Researcher: The target is shikimate kinase from a Lachnospiraceae bacterium.

Target sequence: MDKRKNIVLIGFMGCGKTTLGKKLSQKLKYNFIDTDRYIEHKEGTSIAQMFQDKGEAYFRDLEKNAVEILSKEGGNIIATGGGIIKNEENMCMLKKAGIIVYLKSTPEHIYRNIGDDVTRPLLQGDDKLSIIRRLMEERKSLYEKYADVTVCVHGGDVNHITEKIEREVNKYNEKDLHNTRAKS

Starting minibinder: MRKLTERESNLAYQNLSELARLKQRYRRKVRERRAAGASEESLREAYREYRREYLRAYERFRARLAQ

Predicted complex (target, then binder):
């Protein structure tokens, strides 16, 4: 039985949630769980297939169920899917059961991680970097709203960033405990 | 510039996220095959599979965007 609070990673696609989450889980002896992969394994099919066959609402119900289950557990590093921040109830459950870490990046860093070896435009008239910049800007306030801790992840060594996440999480826990005792 | 609807924005994000996952899996597959001494033909097959998956994901996105 693991009593440690969860560490929940949120951030734009390509920011390193999986890589940093796995590294962090190894260092802290936490379990690593990717919510999208968790759902795919339970359903026996891909998310893309679920959207095609049963629609987005079906997937969002499965996502809610996964969040409910994981929020009753401890000792997990949870890498979240891209739409998780759009559901306030899910974010509320995750925040009660863990510390929300926003992995903040830049459009340029995301663009490099996603790659540009495909020439087809995502939307008519736009290049890939400008679309990424727009999508990131549209989501910035939601990430910031839910974050307990923000860590910049662009331009850094994975080991250094992992250590910074650990330090910021520890600092947040110490600060939260002192604030609660001061009010009592 | 034209502002995306919430639906268009969510679909674009989902498509980019899927493409990023496909590319990361492809890179990992290539790295593992090279370490195991795979032939150039085997590496080209991995690339062709990645390209097919990428194109299917893009076409699904375009179809949903047009709905």
């Amino acid at each position: 039985m693991d009593k440690r609070k969860n560490i929940v990673l949120i951030g734009f696609m390509g920011c390193g949630k999986t890589t940093l989450g796995k590294k962090l889980s190894q260092k802290l002896k936490y379990n690593f769980i990717d919510t999208d992969r968790y759902i795919e394994h339970k359903e026996g099919t891909s998310i893309a297939q679920m959207f095609q066959d049963k629609g987005e609402a079906y997937f969002r119900d499965l996502e809610k169920n996964a969040v409910e289950i994981l929020s009753k557990e401890g000792g997990n590093i949870i890498a979240t899917g891209g739409g998780i921040i759009k559901n306030e109830e899910n974010m509320c459950m995750l925040k009660k059961a863990g510390i929300i870490v926003y992995l903040k990046s830049t459009p340029e860093h995301i663009y490099r991680n996603i790659g540009d070896d495909v020439t087809r435009p995502l939307l008519q008239g736009d290049d890939k970097l400008s679309i990424i910049r727009r999508l990131m800007e549209e989501r910035k306030s939601l990430y910031e709203k839910y974050a307990d801790v923000t860590v910049c992840v662009h331009g850094g060594d994975v080991n250094h960033i992992t250590e910074k996440i650990e330090r910021e999480v520890n600092k947040y826990n110490e600060k939260d405990l002192h604030n609660t005792r001061a009010k009592s | 510039m034209r502002k995306l609807t919430e639906r268009e924005s969510n679909l674009a994000y989902q498509n980019l996220s899927e493409l990023a996952r496909l590319k990361q899996r492809y890179r990992r597959k290539v790295r593992e095959r090279r370490a195991a001494g795979a032939s150039e033909e085997s590496l080209r097959e991995a690339y062709r599979e990645y390209r097919r998956e990428y194109l299917r994901a893009y076409e699904r996105f375009r179809a949903r965007l047009a709905q």

Modeller: Every structure and binding outcome here is computed, and none is measured.

Researcher: The first trial combines Y13I, E18W and Y58I. Binder Tyr13 lies against target Phe12, Met13, Gly82 and Arg139, and Tyr58 against target Arg120 and Pro121. Both hydrogen-bond to target backbone, while Glu18 grazes target Ala48. Do these replacements strengthen binding?

Modeller: No, predicted binding gets far weaker, and no reliable pose emerges. Isoleucine lacks tyrosine's ring and hydroxyl, which may matter, but no single replacement can be blamed. The starting design remains the reference.

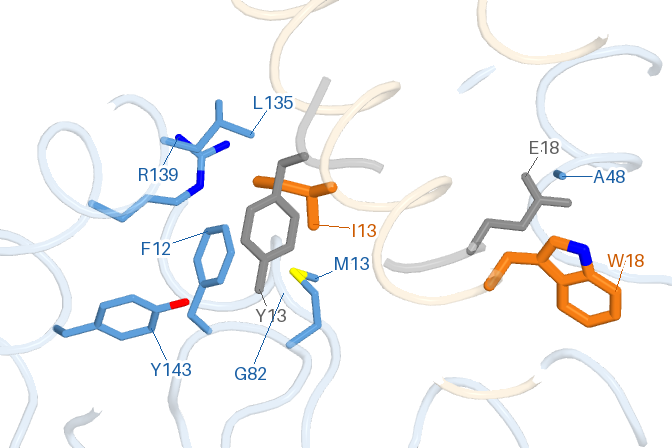
Y13I and E18W with target Phe12, Met13, Ala48 and Arg139, showing old side chains in gray, new in orange and target residues in blue. In every panel, a dashed line is a polar contact in that particular model; some don't hold up in repeat predictions, and the text doesn't count them.

Researcher: Binder Arg21, in the first helix, forms a salt bridge with target Glu40. After R21Q, how well does it bind?

Modeller: Probably about as well as before. Gln21 hydrogen-bonds to target Arg37, perhaps offsetting the lost bridge. The reference stays.

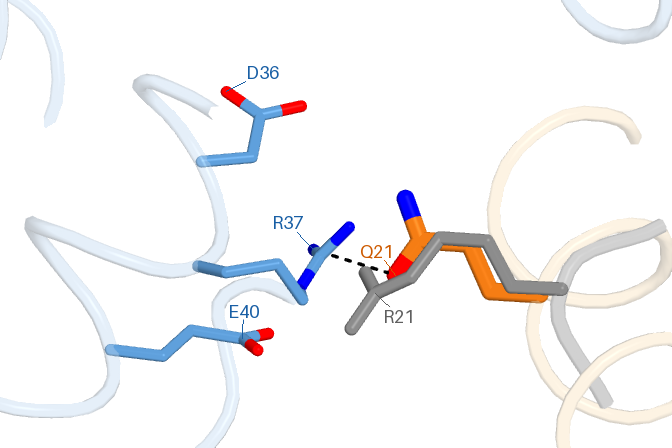
R21Q with target Arg37 and Glu40.

Researcher: Nearby Leu19 has no steady target contact. With L19E, does the binder hold on differently?

Modeller: Yes, it is predicted to hold on better. Glu19 forms a salt bridge with target Lys128, and binder Leu16 also meets that lysine. The acid likely gives an idle position a complementary charge. This becomes the reference.

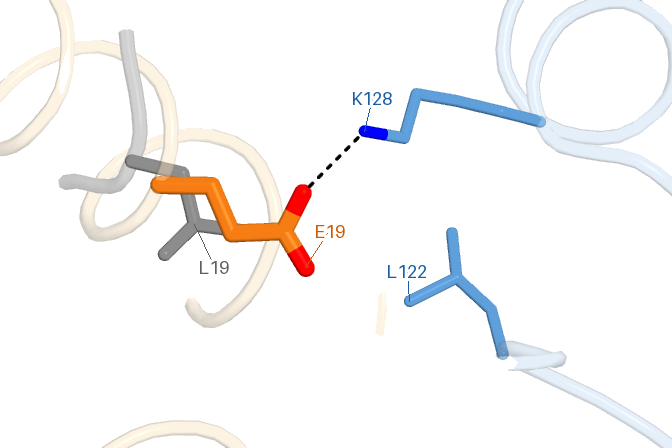
L19E with target Leu122 and Lys128.

Researcher: Binder Met1 touches target Ser130 and Arg134, with a backbone hydrogen bond to the latter. Asn10 brushes target Lys86 and Arg139, and Tyr47 brushes target Asp117. Rate M1Q, N10L and Y47F together: helps, hurts or neutral?

Modeller: Hurts, by prediction, so the reference stands. Gln1 and Phe47 have no lasting contacts, and Leu10 only skims target Glu56. Leucine may suit those charged surroundings poorly, though its effect is not isolated.

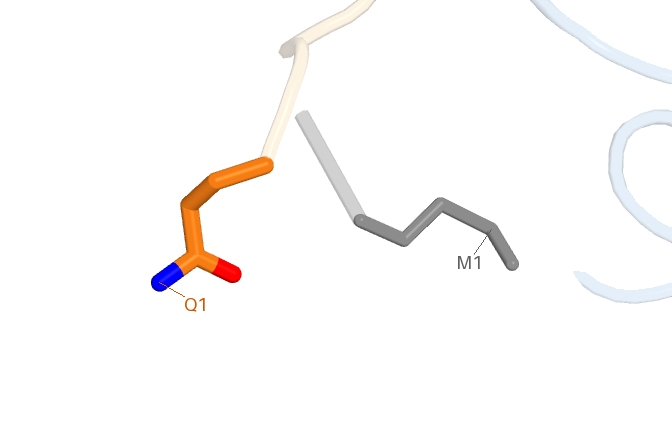
M1Q, with the old binder laid onto the new pose and no target residue close enough to draw.

Researcher: Leu4, in the binder's opening loop, rests on target Leu123 and Arg134. What would you expect from L4F?

Modeller: Expect roughly unchanged binding. Phe4 also reaches target Ile131 and Leu135, but leucine apparently suffices. The reference is unchanged.

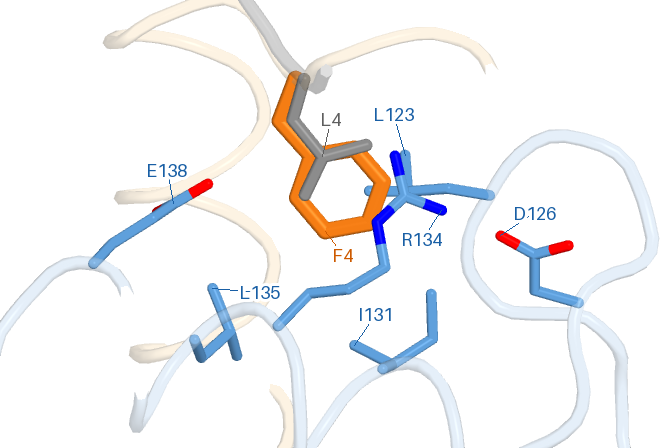
L4F with target Leu123, Ile131, Arg134 and Leu135.

Researcher: Binder Lys3 grazes target Arg134, Ala20 grazes target Ile114, and Leu55 leans on target Arg120. In which direction do K3P, A20L and L55R push binding?

Modeller: Upward, in the prediction. Leu20 nestles against target Met13 and Ile114, while Pro3 makes only glancing contact and Arg55 nothing steady. Binder Glu8 and Phe61 gain contact with target Leu123. Fuller hydrophobic packing at position 20 is a plausible but unisolated cause. All three enter the reference.

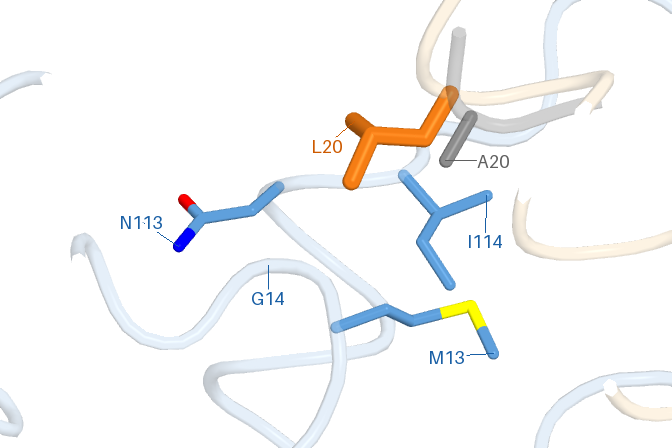
A20L with target Met13 and Ile114.

Researcher: Binder Tyr13 still sits among target Phe12, Met13, Gly82 and Arg139, bonding to Met13's backbone. Does Y13D strengthen binding?

Modeller: No, modelled binding gets weaker. Asp13 forms a salt bridge with Arg139 but loses the other contacts, and binder Lys23 loses its bridge to target Asp117. A charge pair seemingly cannot replace the ring's packing and the hydrogen bond. The reference keeps tyrosine.

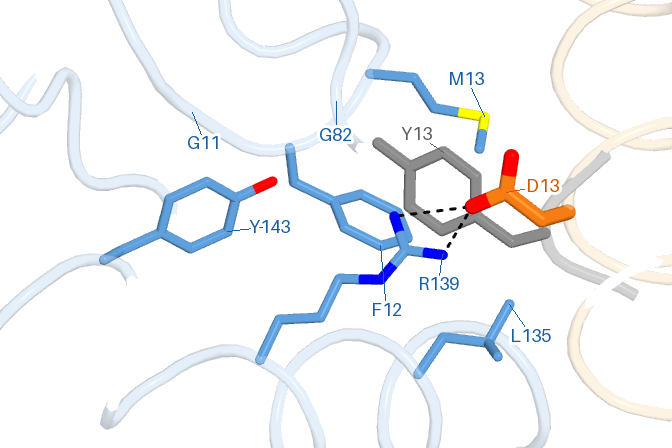
Y13D with target Phe12, Met13, Gly82 and Arg139.

Researcher: Binder Met1 now only brushes target Arg134. How well does the design bind after M1Q alone?

Modeller: Probably about as well as before. Gln1 settles against Arg134, but the chain's tip appears tolerant. The reference stays.

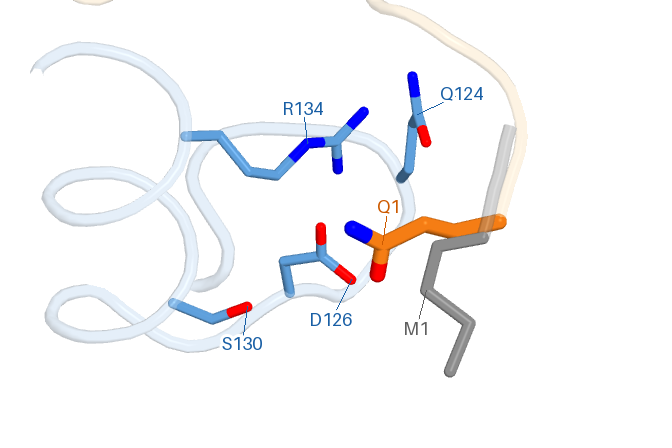
M1Q with target Asp126 and Arg134.

Researcher: Glu59, in the binder's second helix, has no lasting target contact. Does swapping in E59R change its hold?

Modeller: Not really; the prediction is about the same. Arg59 finds no partner either, which likely makes the charge reversal harmless. It is not carried forward.

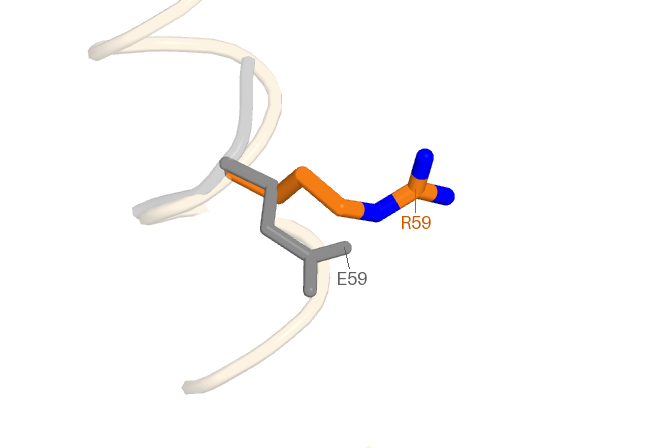
E59R, with no target residue close enough to draw.

Researcher: Binder Arg25, in the first helix, also lacks steady contact. How do you rate R25K?

Modeller: Neutral, as modelled, and the reference stays. Lys25 keeps the charge and remains unengaged. Binder Lys23 loses its bridge to target Asp117 without evident cost.

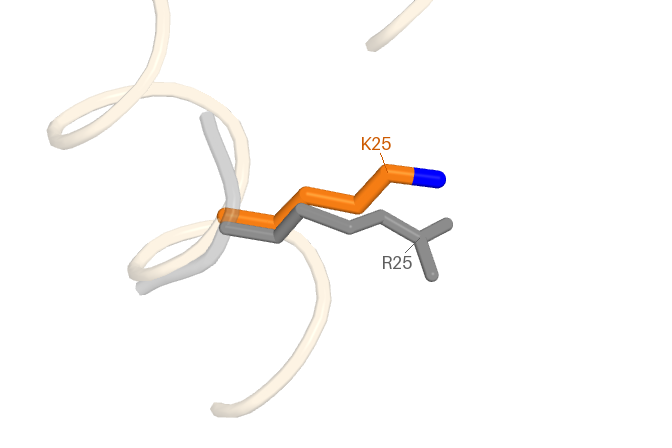
R25K, with no target residue near enough to show.

Researcher: Binder Ser17 touches target Met13. What would you expect from S17P?

Modeller: Expect much weaker binding, likely, with no dependable pose. Proline cannot donate a backbone hydrogen bond and probably distorts the first helix. The reference keeps serine.

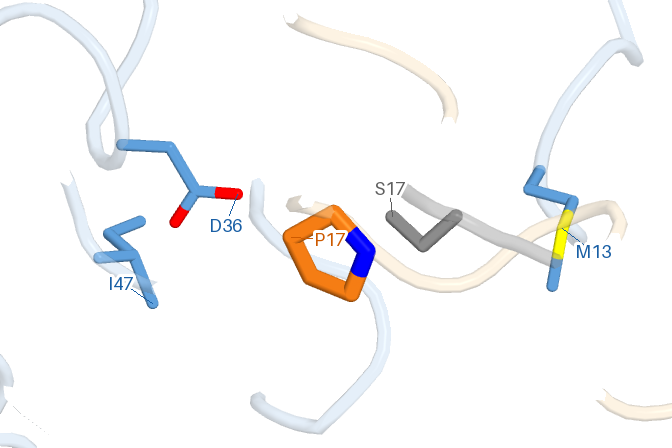
S17P laid onto the earlier pose, with target Met13, Asp36 and Ile47.

Researcher: Take M1Q, K23R, Y47F and Y54V. Binder Met1 grazes target Arg134, and Tyr47 has no steady partner. Lys23 touches target Ile114, bonds to its backbone and pairs with target Asp117. Tyr54 touches target Val118 and bonds to its backbone. Which way does binding move?

Modeller: Upward, by prediction, making this the reference. Arg23 keeps the salt bridge, touches target Ile114 and Gly115, and hydrogen-bonds to the backbone of target Arg112 and Asn113. Val54 still meets Val118, without the hydrogen bond. Gln1 touches Arg134 and bonds to target Asp126, while Phe47 stays unengaged. Binder Leu16 and Glu19 also reach Ile114. Arginine's several donors may suit this stretch, but the credit cannot be divided; M1Q alone made little difference.

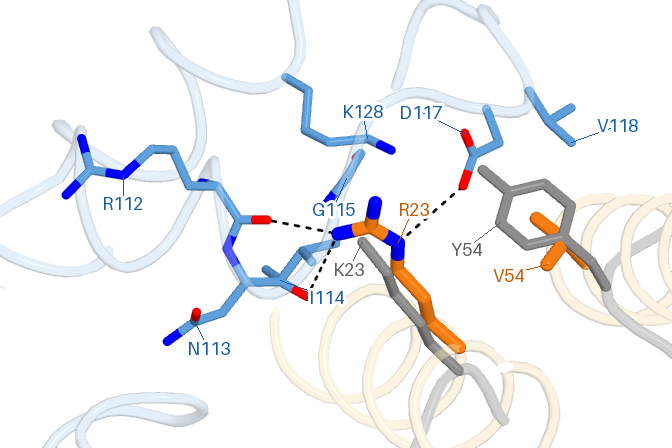
K23R and Y54V with target Arg112, Asn113, Asp117 and Val118.

Researcher: In this reference, binder Ser17 still touches target Met13. Does S17P strengthen binding here?

Modeller: No, predicted binding is again far weaker, with no trustworthy pose. Helix distortion remains the likely reason, and the reference stands.

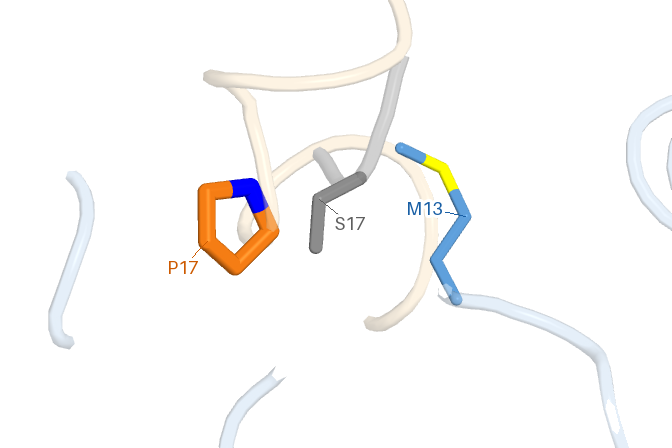
S17P laid onto the earlier pose, with target Met13.

Researcher: Binder Leu16 contacts target Met13, Ile114, Leu122 and Lys128. Glu18 skims target Ala48, and Arg23 grips target Arg112 through Gly115, plus Asp117. After L16R, E18K and R23E, how well does it bind?

Modeller: Probably far less well, and the pose changes. Arg16 pairs with target Glu40, near the like-charged Arg37, and touches target Gly44 through Ser46. Lys18 has no steady partner, and Glu23 meets target Thr119. Putting a charge in a hydrophobic patch and an acid beside Asp117 could each disfavor the original pose. The reference stays.

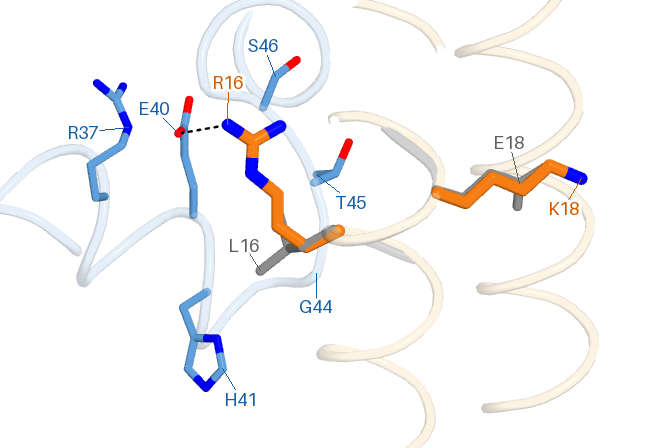
L16R and E18K, with the old binder laid onto the new pose, beside target Arg37, Glu40 and Gly44.

Researcher: Binder Asn10 hydrogen-bonds to target Lys86, Tyr13 keeps its site by target Met13 and Arg139, and Leu20 touches target Met13, Asn113 and Ile114. Do N10D, Y13R and L20F alter the hold?

Modeller: Yes, the model has it losing much of its hold. Asp10 pairs with Lys86 but sits near target Glu56, and Arg13 approaches target Arg60 and Arg139. Phe20 trades Met13 for target Gly14. Binder Ser9 and Arg23 lose hydrogen bonds too. Like-charge repulsion may contribute, though no replacement is isolated. None is kept.

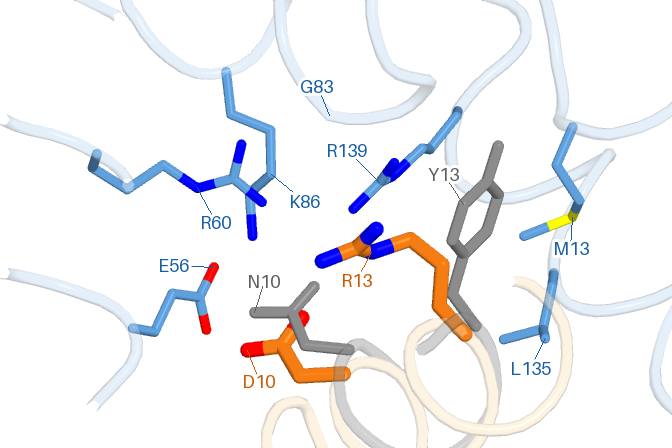
Y13R and N10D with target Glu56, Arg60, Lys86 and Arg139.

Researcher: Binder Asn10 bonds to target Lys86, Arg23 holds target backbone and Asp117, and Val54 touches target Val118. How do you rate N10L, R23K and V54R?

Modeller: The combination is predicted to hurt. Leu10 trades its hydrogen bond for contact with target Phe51 and Glu56, and binder Gln14 loses its bond to Glu56. Lys23 keeps the backbone bonds but not the salt bridge. Arg54 leaves Val118 and sits near target Lys128, possibly repelling it. Any of these could contribute, and the reference stands.

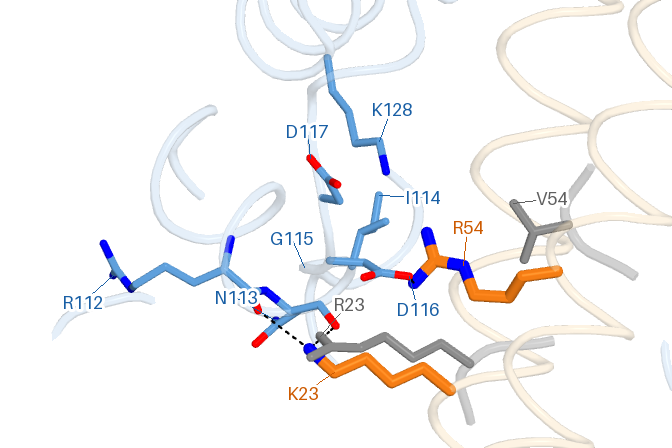
R23K and V54R with target Arg112, Asn113, Asp117 and Lys128.

Researcher: Arg64, near the binder's end, brushes target Phe51. What would you expect from R64K?

Modeller: Expect roughly unchanged binding. Lys64 only skims target Phe51 and Gln52, so this position seems peripheral. The reference stays.

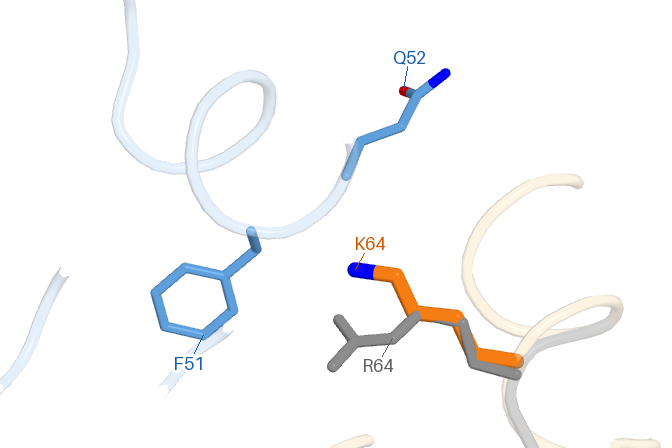
R64K with target Phe51 and Gln52.

Researcher: Which design comes out best?

Modeller: The one carrying M1Q, K3P, L19E, A20L, K23R, Y47F, Y54V and L55R. It has a confidently modelled interface and is predicted to bind far better than the start.

Final sequence: QRPLTERESNLAYQNLSEELRLRQRYRRKVRERRAAGASEESLREAFREYRREVRRAYERFRARLAQ

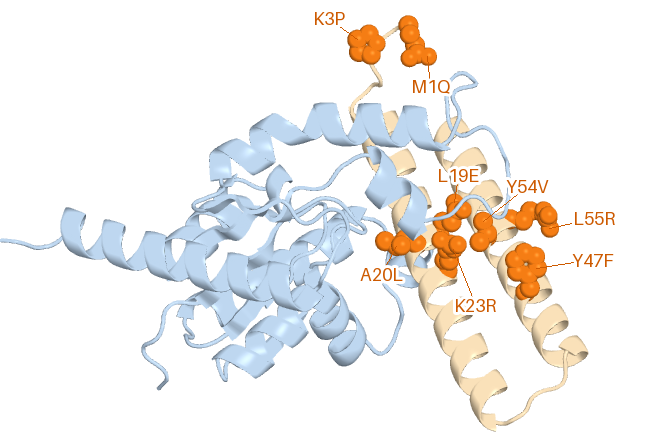
The final complex, with the target pale blue, the binder pale orange and side chains that differ from the start as orange spheres.

Researcher: What does this target want from a binder?

Modeller: The predictions favor an unbroken first helix with tyrosine at binder position 13, against target Phe12, Met13 and Arg139, and an acid at 19, facing target Lys128. Single replacements support those choices.

Combined replacements suggest, less firmly, leucines at binder positions 16 and 20 for target Met13 and Ile114, arginine at 23 for target Asp117 and nearby backbone, and asparagine at 10 for target Lys86. On the second helix, they suggest an uncharged residue at 54 for target Val118 and tyrosine at 58 for target Arg120 through Leu122. Hydrophobic binder residues 4, 61 and 65 cover target Leu123 in the final model.

The predictions argue against proline at binder position 17 and losing the ring at 13, and probably against charging position 16 or introducing charges beside like ones on the target. The single replacements tried at binder positions 1, 4, 21, 25, 59 and 64 make little predicted difference.